Side-chain edits in an antibody Fv modelled against an archaeal transcription elongation factor

The target, a transcription elongation factor from Archaea or possibly one domain of it, had this sequence: MGRKRRKIIKRTPRPFPKVFSCPLCGATAVRVVHEKKSETATVTCGNCNASAEIPWYPAYSEVDVYTKWYDIVTRGEKPVEAGQG

The starting design, an antibody Fv, had these heavy and light chains: VH: DVQLQESGPSLVKPSQTLSLTCSVTGDSVSKGLWSWIRKFPGNRLEYMGYVLYTGSAKYNPSLKSRISITRDTSKNQYYLDLNSVTTEDTATYYCANGSLSYWGQGTLVTVSA VL: DIVLTQSPATLSVTPGNSVSLSCRASQSVDKFLHWYQQKSHESPRLLIKYASELESGIPSRFRGRGRGTRFRLSINSVETEDFGMYFCQQGFDSPTTFGGGTKLEIK

Computed backbone of the complex, before any changes:
């Protein structure tokens, strides 16, 4: 009985899109969009127009894509050699 | 107090490379990203692409095979090269910061035989 | 690419009157729609970010509204320095695109 939490009233069905901070311009305007069944997600900053396509894997969320992109643009990640990646 | 200023030739012949320089003062091209935009006769604006402070660039797909955007952090400048121009590339060319909040004065480039 | 359609193409107004300019996107751009003014022989000037956020130094007679596909720029009591071109720009999808512009001219 006590294991089940009180009935949580579901929020309205209109979730706000997640918006992340941009390491390039500082604005909180970065969005990640993944179209169903696409092998990539698109990262776009609505302020400075930075944009990239990042590989999408089944276990990924928007945060995972944003983090990968963040690392690419801030650290200049190198391609992984064949057979090591 | 950021200022951007375009420089380069005002007349380019078809098939040549259009080359422009943007000089930046009050900010550093070693940070953020830096853009080129053009305005055609008839007031159509086209975003051409940007270069990151790292030197990586991204281009409008309509220009991908013809465009190069580079930068020189020691001169605090960045550059546009547009290859194989035609008369359809006649436009006013602007440099701008990433947020498009600071623009250069614009330079008209005419492509004519 | 996301197409932005601005209307009317030309808008004639007597100073002191108010106007509203339209920008319609071919698909939703959420709030990532920005407005610029360009006067003759000048570079574009950013007026409004994110559909409704007035840029610093822009007079409060400029107001933006909208979300999704339909956006408006309003100018209350147009002043003589307001005549020129107005462009919308979407920052939602790459490549960023601009509308075809509305020319605001004296009646």
């Amino acid at each position: 009985m006590g294991r089940k939490r009180r009935k949580i009233i579901k929020r309205t069905p209109r979730p706000f899109p997640k918006v992340f901070s941009c390491p390039l311009c500082g604005a909180t305007a970065v969005r990640v969009v993944h179209e169903k069944k696409s092998e990539t997600a698109t990262v776009t900053c609505g302020n400075c127009n930075a944009s990239a396509e990042i590989p999408w894997y089944p276990a990924y969320s928007e945060v995972d894509v944003y983090t990968k992109w963040y690392d690419i643009v801030t650290r200049g990640e190198k391609p992984v050699e064949a057979g090591q990646g | 107090d950021v200022q951007l200023q375009e420089s380069g030739p005002s007349l380019v012949k078809p098939s040549q490379t259009l080359s422009l320089t943007c000089s930046v003062t009050g900010d550093s091209v070693s940070k953020g990203l830096w853009s080129w935009i053009r305005k055609f006769p008839g007031n159509r604006l086209e975003y051409m692409g940007y270069v990151l402070y790292t030197g990586s660039a991204k281009y409008n797909p309509s220009l991908k095979s013809r465009i190069s955007i580079t930068r020189d952090t020691s001169k605090n400048q960045y550059y546009l090269d547009l290859n194989s121009v035609t008369t359809e590339d006649t436009a006013t060319y602007y440099c701008a910061n990433g947020s498009l909040s600071y623009w250069g004065q614009g330079t008209l480039v005419t492509v004519s035989a | 690419d996301i197409v932005l359609t601005q209307s009317p193409a030309t808008l004639s107004v007597t100073p002191g009157n108010s106007v509203s300019l339209s920008c319609r996107a071919s698909q939703s751009v959420d709030k990532f729609l920005h407005w610029y003014q360009q006067k003759s022989h000048e570079s574009p000037r950013l007026l409004i970010k994110y559909a409704s956020e007035l840029e610093s130094g822009i007079p409060s007679r400029f107001r933006g509204r909208g979300r999704g596909t339909r956006f408006r720029l309003s100018i209350n009591s147009v002043e003589t320095e307001d005549f020129g071109m107005y462009f919308c720009q979407q920052g939602f999808d790459s490549p960023t695109t601009f509308g075809g512009g509305t020319k605001l001219e004296i009646k």

The site centred on target residues 44 to 52, where two strands flank the loop G46, N47 and C48. Around them lay L24, the strand residues A29 and R31, and a helix containing V73. Binder residues carry the prefix H: (heavy) or L: (light) and are numbered sequentially along each chain; unprefixed residues belong to the target. All structures and binding effects were predictions, not measurements, and may be mistaken. Each mutant was built on and compared with the working design, the best-ranked sequence up to that point.

The first mutant changed F to L at position L:32 and D to S at L:93. The phenylalanine, in CDR-L1, had rested against A29, R31 and G46, while the aspartate only grazed R31 and T44. The mutant ranked far lower and had no reliable pose. Leucine may have covered less of that surface than the flat ring, although losing a negative charge near R31 could also have mattered.

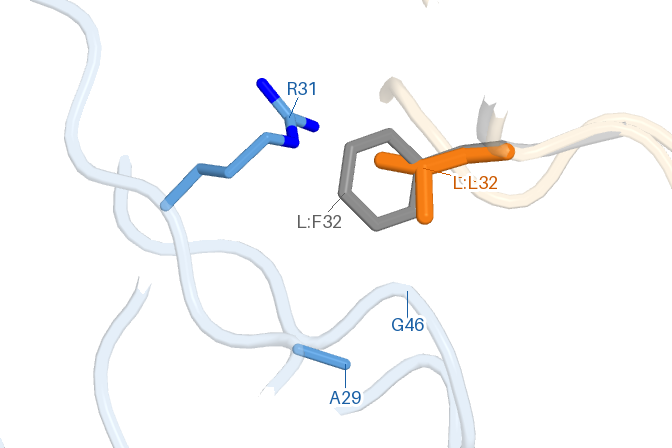
F to L at L:32, overlaid on the earlier pose by A29, R31 and G46, with the old side chain gray, the new one orange and target residues blue. These views use one predicted model apiece and draw its polar contacts as dashes; the text follows the consensus of the predictions, so the two can differ.

Next came Y to R at position H:53 and S to N at L:94. The tyrosine, in CDR-H2, had lain against L24 and hydrogen-bonded to the V73 backbone; the serine had brushed S51. The ranking was essentially unchanged, so neither edit was kept. Arginine packed against L24 and T74, and asparagine formed a hydrogen bond with S51. Arginine's long aliphatic stem may have partly replaced the ring, or a loss and a gain may have cancelled.

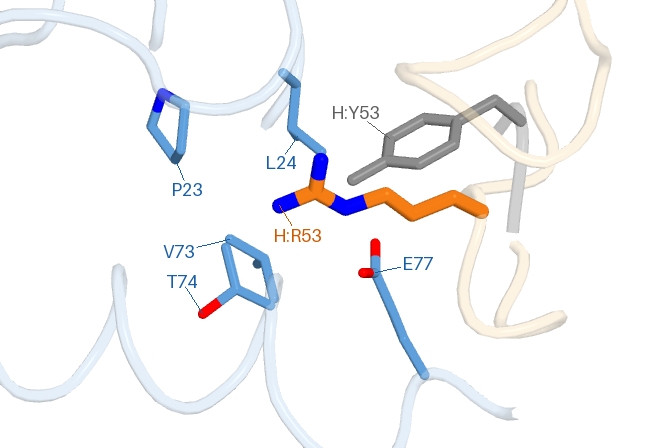
Y to R at H:53, with P23, L24, V73, T74 and E77.

A single edit, T to S at position L:96, altered a CDR-L3 residue that had packed against N49. By the model, this mutant was far less likely to bind, and its placement was uncertain. Since serine keeps the hydroxyl and lacks only a methyl group, that methyl probably supplied close packing or steadied the loop.

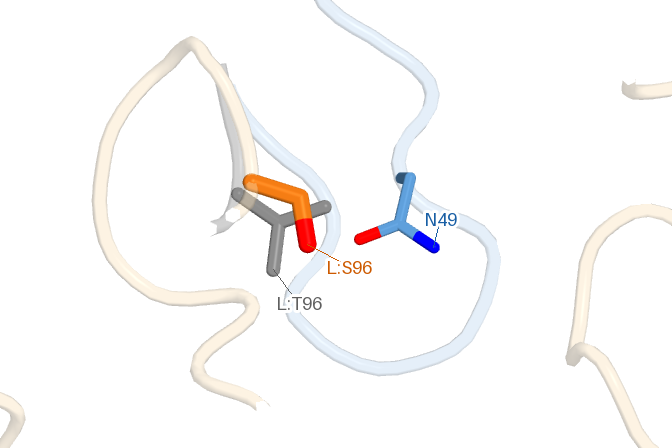
T to S at L:96, beside N49.

The following mutant changed F to Y at both L:32 and L:92. The former had covered A29, R31 and G46; the latter had packed against R31 and hydrogen-bonded to it through the backbone. It ranked much worse, with no dependable pose. An added hydroxyl needs space and a polar partner, and either position might have lacked them.

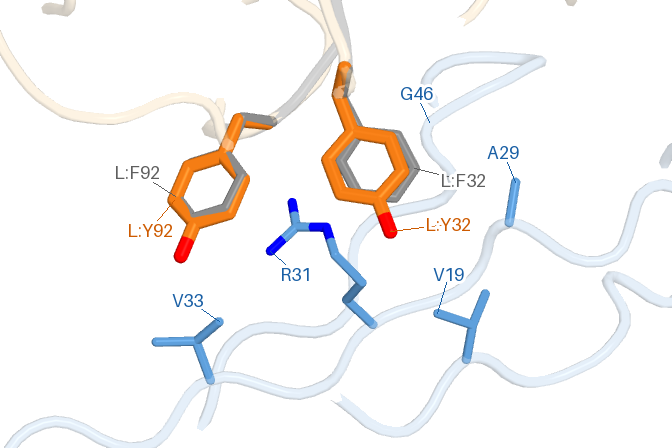
F to Y at L:32 and L:92, overlaid on the earlier pose near V19, A29, R31, V33 and G46.

F to Y at position L:92, against R31, was then paired with L to E at H:33, where the CDR-H1 leucine had contacted C48 and A50. The pair ranked far lower and could not be placed confidently. Burying a carboxylate against nonpolar residues is costly, which made glutamate the likelier cause.

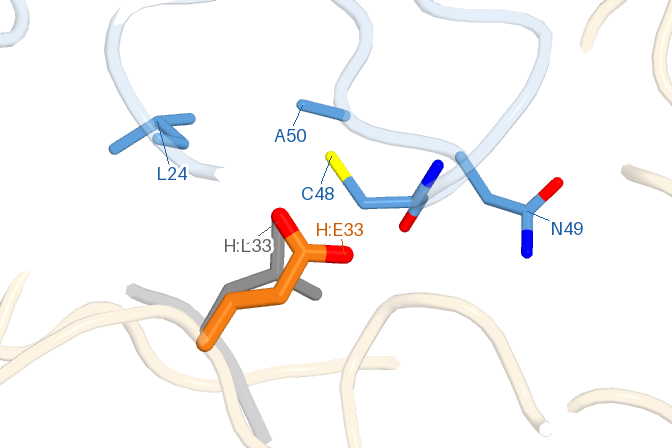
L to E at H:33, overlaid on the earlier pose with L24, C48, N49 and A50.

Another mutant combined G to N at position H:98 with Y to S at L:50. The CDR-H3 glycine had made a backbone hydrogen bond to N49, and the CDR-L2 tyrosine had leaned on A29. This design ranked lower, and its pose was unresolved. Asparagine may have crowded the loop, or serine may have left A29 uncovered.

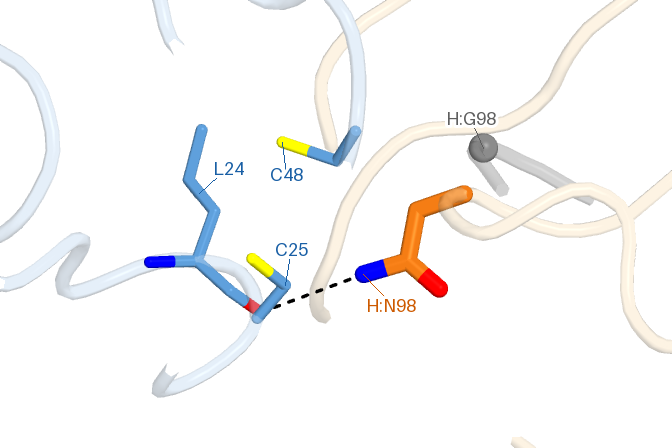
G to N at H:98, near L24, C25 and C48.

In CDR-L3, G to D at position L:91 accompanied F to S at L:92. The glycine had lightly touched R31, T44, C45, G46 and N49, and the phenylalanine had lain along R31. The model judged binding much less likely and offered no trustworthy pose. Plausibly, a charged side chain did not fit the glycine's narrow space, while serine gave up the neighbouring ring's packing.

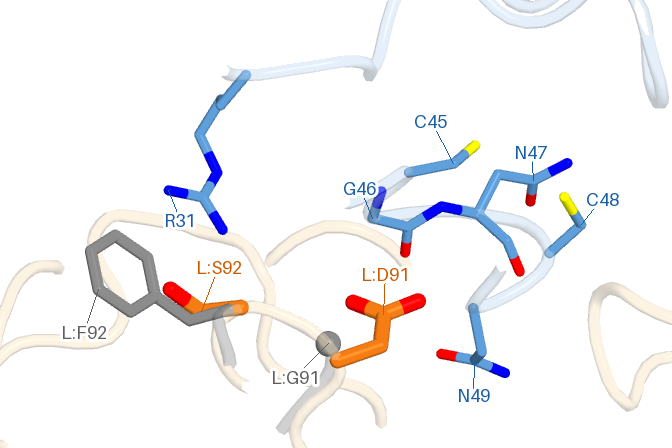
G to D at L:91 and F to S at L:92, overlaid on the earlier pose with R31 and target residues C45 to N49.

The edits Y to L at position H:53 and G to T at H:98 replaced the residues contacting L24 and V73, and N49, respectively. Together they ranked far worse, without a settled pose. Leucine cannot make side-chain hydrogen bonds, and branched threonine restricts a backbone that glycine leaves flexible; either might have been responsible.

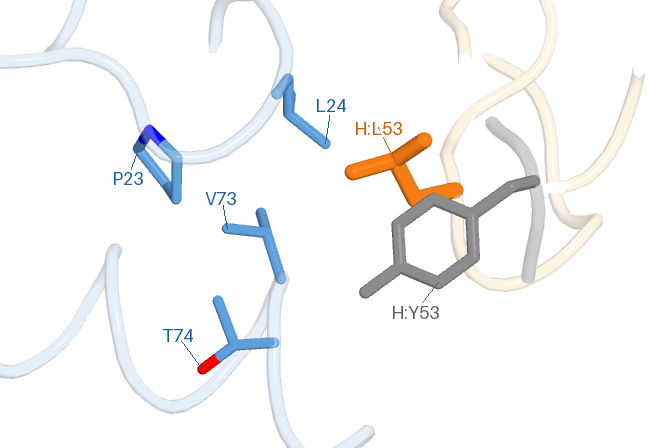
Y to L at H:53, overlaid on the earlier pose with P23, L24, V73 and T74.

G to L at position H:32 was tried with K to G at L:49. The glycine had just reached L24, whereas the framework lysine had hydrogen-bonded to both the backbone and side chain of N47. The mutant ranked much lower and yielded no convincing pose. Added bulk near L24 and removal of the lysine were both possible explanations.

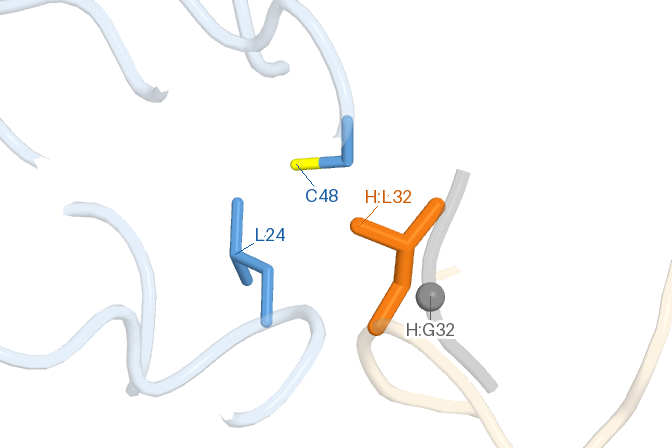
G to L at H:32, near L24 and C48.

L to E at position H:33 returned, now with Y to E at H:50. The leucine had touched C48 and A50, and the tyrosine had packed on A50 while hydrogen-bonding to the S51 backbone. Binding was far less likely by the model, which found no reliable pose. Neighbouring negative charges probably suited this largely nonpolar patch poorly.

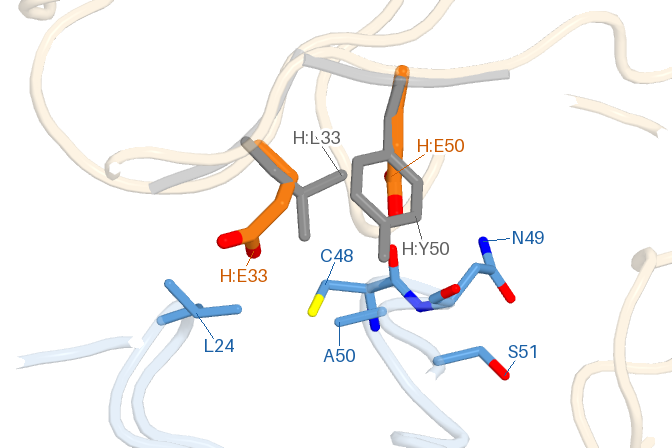
L to E at H:33 and Y to E at H:50, overlaid on the earlier pose with L24, C48, N49, A50 and S51.

S to L at position H:99 altered only the CDR-H3 serine that had sat against N47. It ranked far lower, and no pose was well supported. The space beside the target loop was probably too tight for leucine.

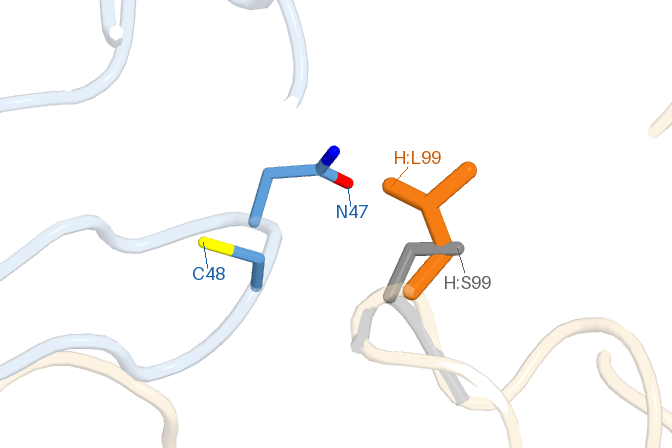
S to L at H:99, overlaid on the earlier pose beside N47 and C48.

The next mutant joined T to Y at position H:54 with S to A at H:99. The CDR-H2 threonine had made no consistent target contact, and the serine had packed against N47. This mutant ranked higher and became the working design, carrying both edits forward. Tyrosine reached V73 and G76, while alanine lightly touched N47 and C48. The ring plausibly extended the interface to the end of the helix, though this comparison could not separate the edits.

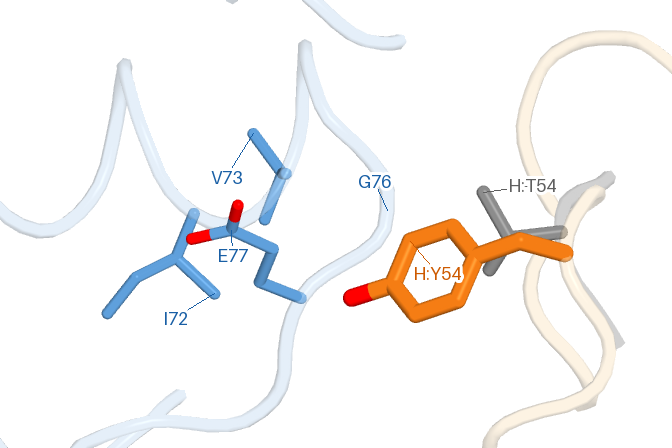
T to Y at H:54, with I72, V73, G76 and E77.

Y to W at position H:50 was then combined with F to Y at L:32, changing the rings that met A50 and S51, and A29, R31 and G46, respectively. The result ranked far worse and lacked a credible pose. Both edits enlarged residues that may already have fitted snugly. Tyrosine at L:32 had now appeared in two poorly ranked mutants, but never alone.

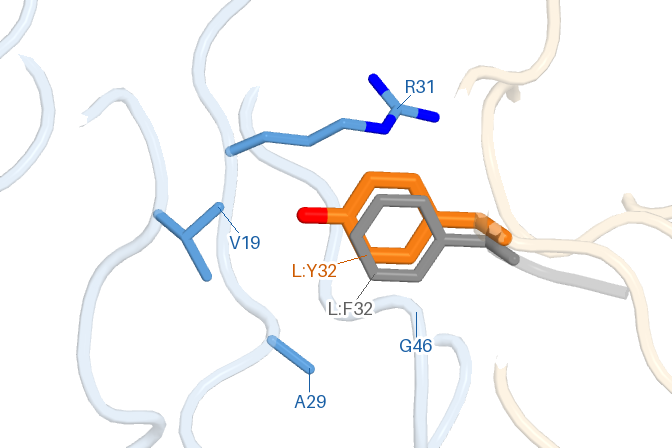
F to Y at L:32, near V19, A29, R31 and G46.

Y to I at position H:53 was examined on its own. In the working design, this tyrosine had packed on L24 and hydrogen-bonded to the backbones of V73 and T74. The mutant ranked lower. Isoleucine only skimmed V73, and new contacts of H:L33 with L24 and H:Y54 with R75 evidently did not compensate. Given the earlier tolerance of arginine, this position seemed to need reach and a polar tip more than hydrophobicity alone.

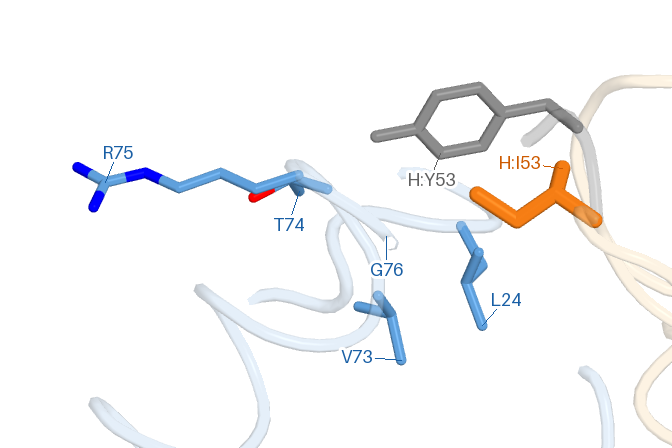
Y to I at H:53, with L24, V73, T74, R75 and G76.

Q to K at position L:89 replaced a CDR-L3 glutamine that had hydrogen-bonded to N49. By the model, the mutant was more likely to bind, and it became the working design. Lysine made only slight contact with N47 and N49, and the hydrogen bonds from L:K49 to N47 and from L:S94 to S51 disappeared. The gain belonged to this edit, but the contacts did not explain it.

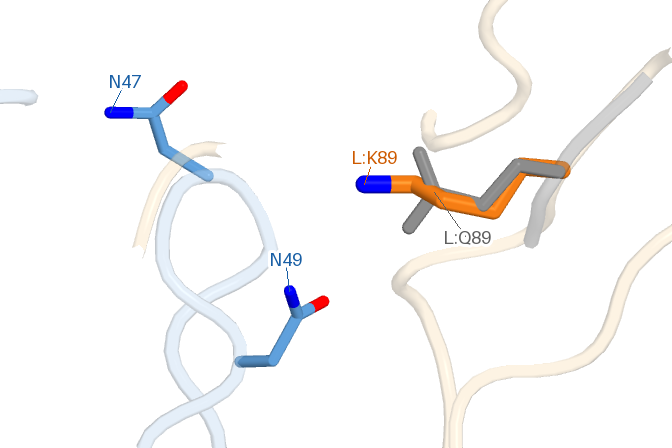
Q to K at L:89, beside N47 and N49.

Y to L at position L:50 was paired with F to Y at L:92. The tyrosine had packed on A29 and by now also hydrogen-bonded to N47; the phenylalanine had engaged R31. The pair ranked better, and both edits entered the working design. Leucine grazed A29, G46 and N47, while L:Y92 preserved the packing and backbone hydrogen bond with R31. Elsewhere, H:G98 lost its bond to N49 and H:A99 its packing on N47. With no contact clearly gained, the cause remained uncertain. Tyrosine was nevertheless acceptable at L:92 here, suggesting that its earlier partners, L:Y32 and H:E33, had caused those declines.

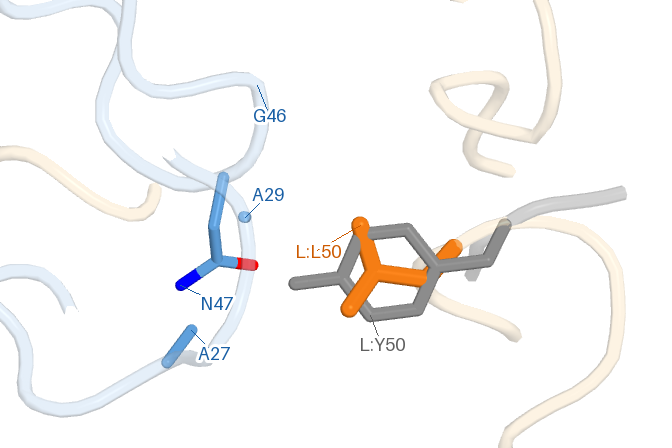
Y to L at L:50, with A27, A29, G46 and N47.

A to N at position H:99 came with D to Y at L:30. The alanine had lightly met N47 and C48, and the CDR-L1 aspartate had packed against F16. This mutant ranked worse. Asparagine pressed against N47 and C48, and tyrosine contacted both F16 and P17, so more contact brought no benefit. Crowding at H:99 would agree with the leucine result, although the edit at L:30 may have contributed.

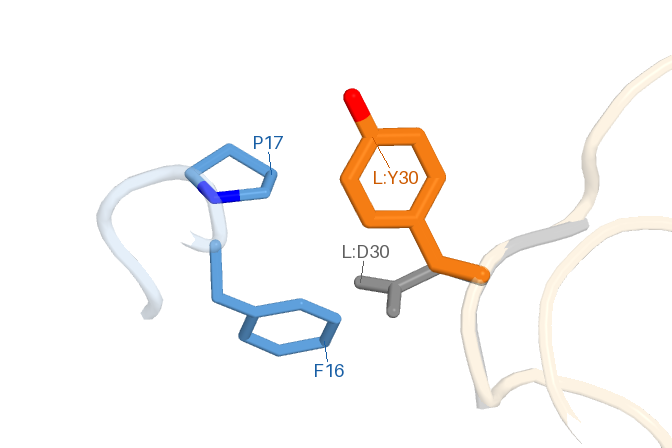
D to Y at L:30, beside F16 and P17.

A to S at position H:99 restored the starting residue where alanine had brushed N47 and C48. The ranking held about level, and alanine was retained. Serine made the same light contacts. Either small residue therefore seemed adequate, which pointed to H:Y54 as the likelier source of the earlier joint gain.

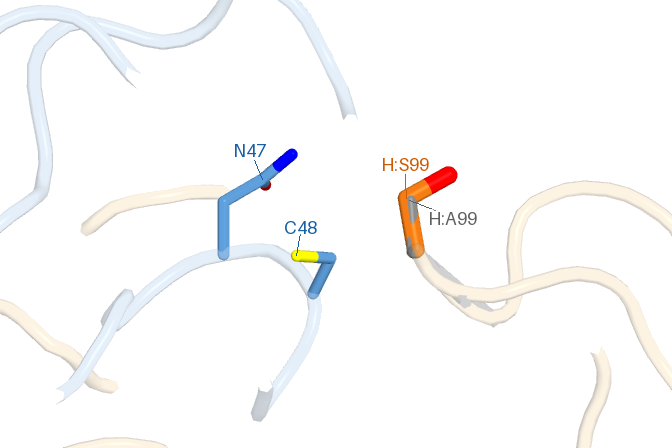
A to S at H:99, beside N47 and C48.

The best design overall carried H:Y54, H:A99, L:L50, L:K89 and L:Y92. It ranked far higher than the start, with moderate confidence in its predicted interface. Its sequences were: VH: DVQLQESGPSLVKPSQTLSLTCSVTGDSVSKGLWSWIRKFPGNRLEYMGYVLYYGSAKYNPSLKSRISITRDTSKNQYYLDLNSVTTEDTATYYCANGALSYWGQGTLVTVSA VL: DIVLTQSPATLSVTPGNSVSLSCRASQSVDKFLHWYQQKSHESPRLLIKLASELESGIPSRFRGRGRGTRFRLSINSVETEDFGMYFCKQGYDSPTTFGGGTKLEIK

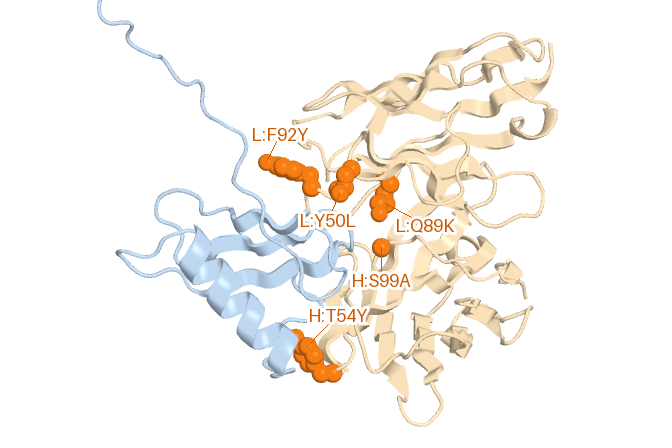
The final complex, with the target pale blue, the binder pale orange and side chains that differ from the start as orange spheres.

The predictions favored a close fit around the target's central loop, flanked by aromatic packing. On the heavy chain, this meant nonpolar H:L33 against L24, C48 and A50, and H:Y50 against A50 and S51, supported by H:L52 on L24 and H:K58 on S51. Towards the helix, they favored a long, polar-tipped residue at H:53, where tyrosine bonded to the backbones of V73, T74 and G76, and a tyrosine at H:54 covering V73, G76 and E77.

On the light chain, the favored arrangement kept L:F32 over A29, R31 and G46, L:H34 bonded to the G46 backbone, and threonine at L:96 against N49. R31 was met by an aromatic ring at L:92 and a salt bridge from L:D93, while L:D30 and framework L:R67 lay against F16. Lysine at L:89, and leucine at L:50 together with L:Y92, were preferred for reasons the contacts left unclear.

The clearest edits to avoid, by the model, were leucine in place of alanine or serine at H:99, serine at L:96 and isoleucine at H:53. On weaker evidence from paired edits, the predictions also disfavored acidic residues facing C48 and A50, replacing L:F32, and adding side chains to the glycines at H:32, H:98 and L:91.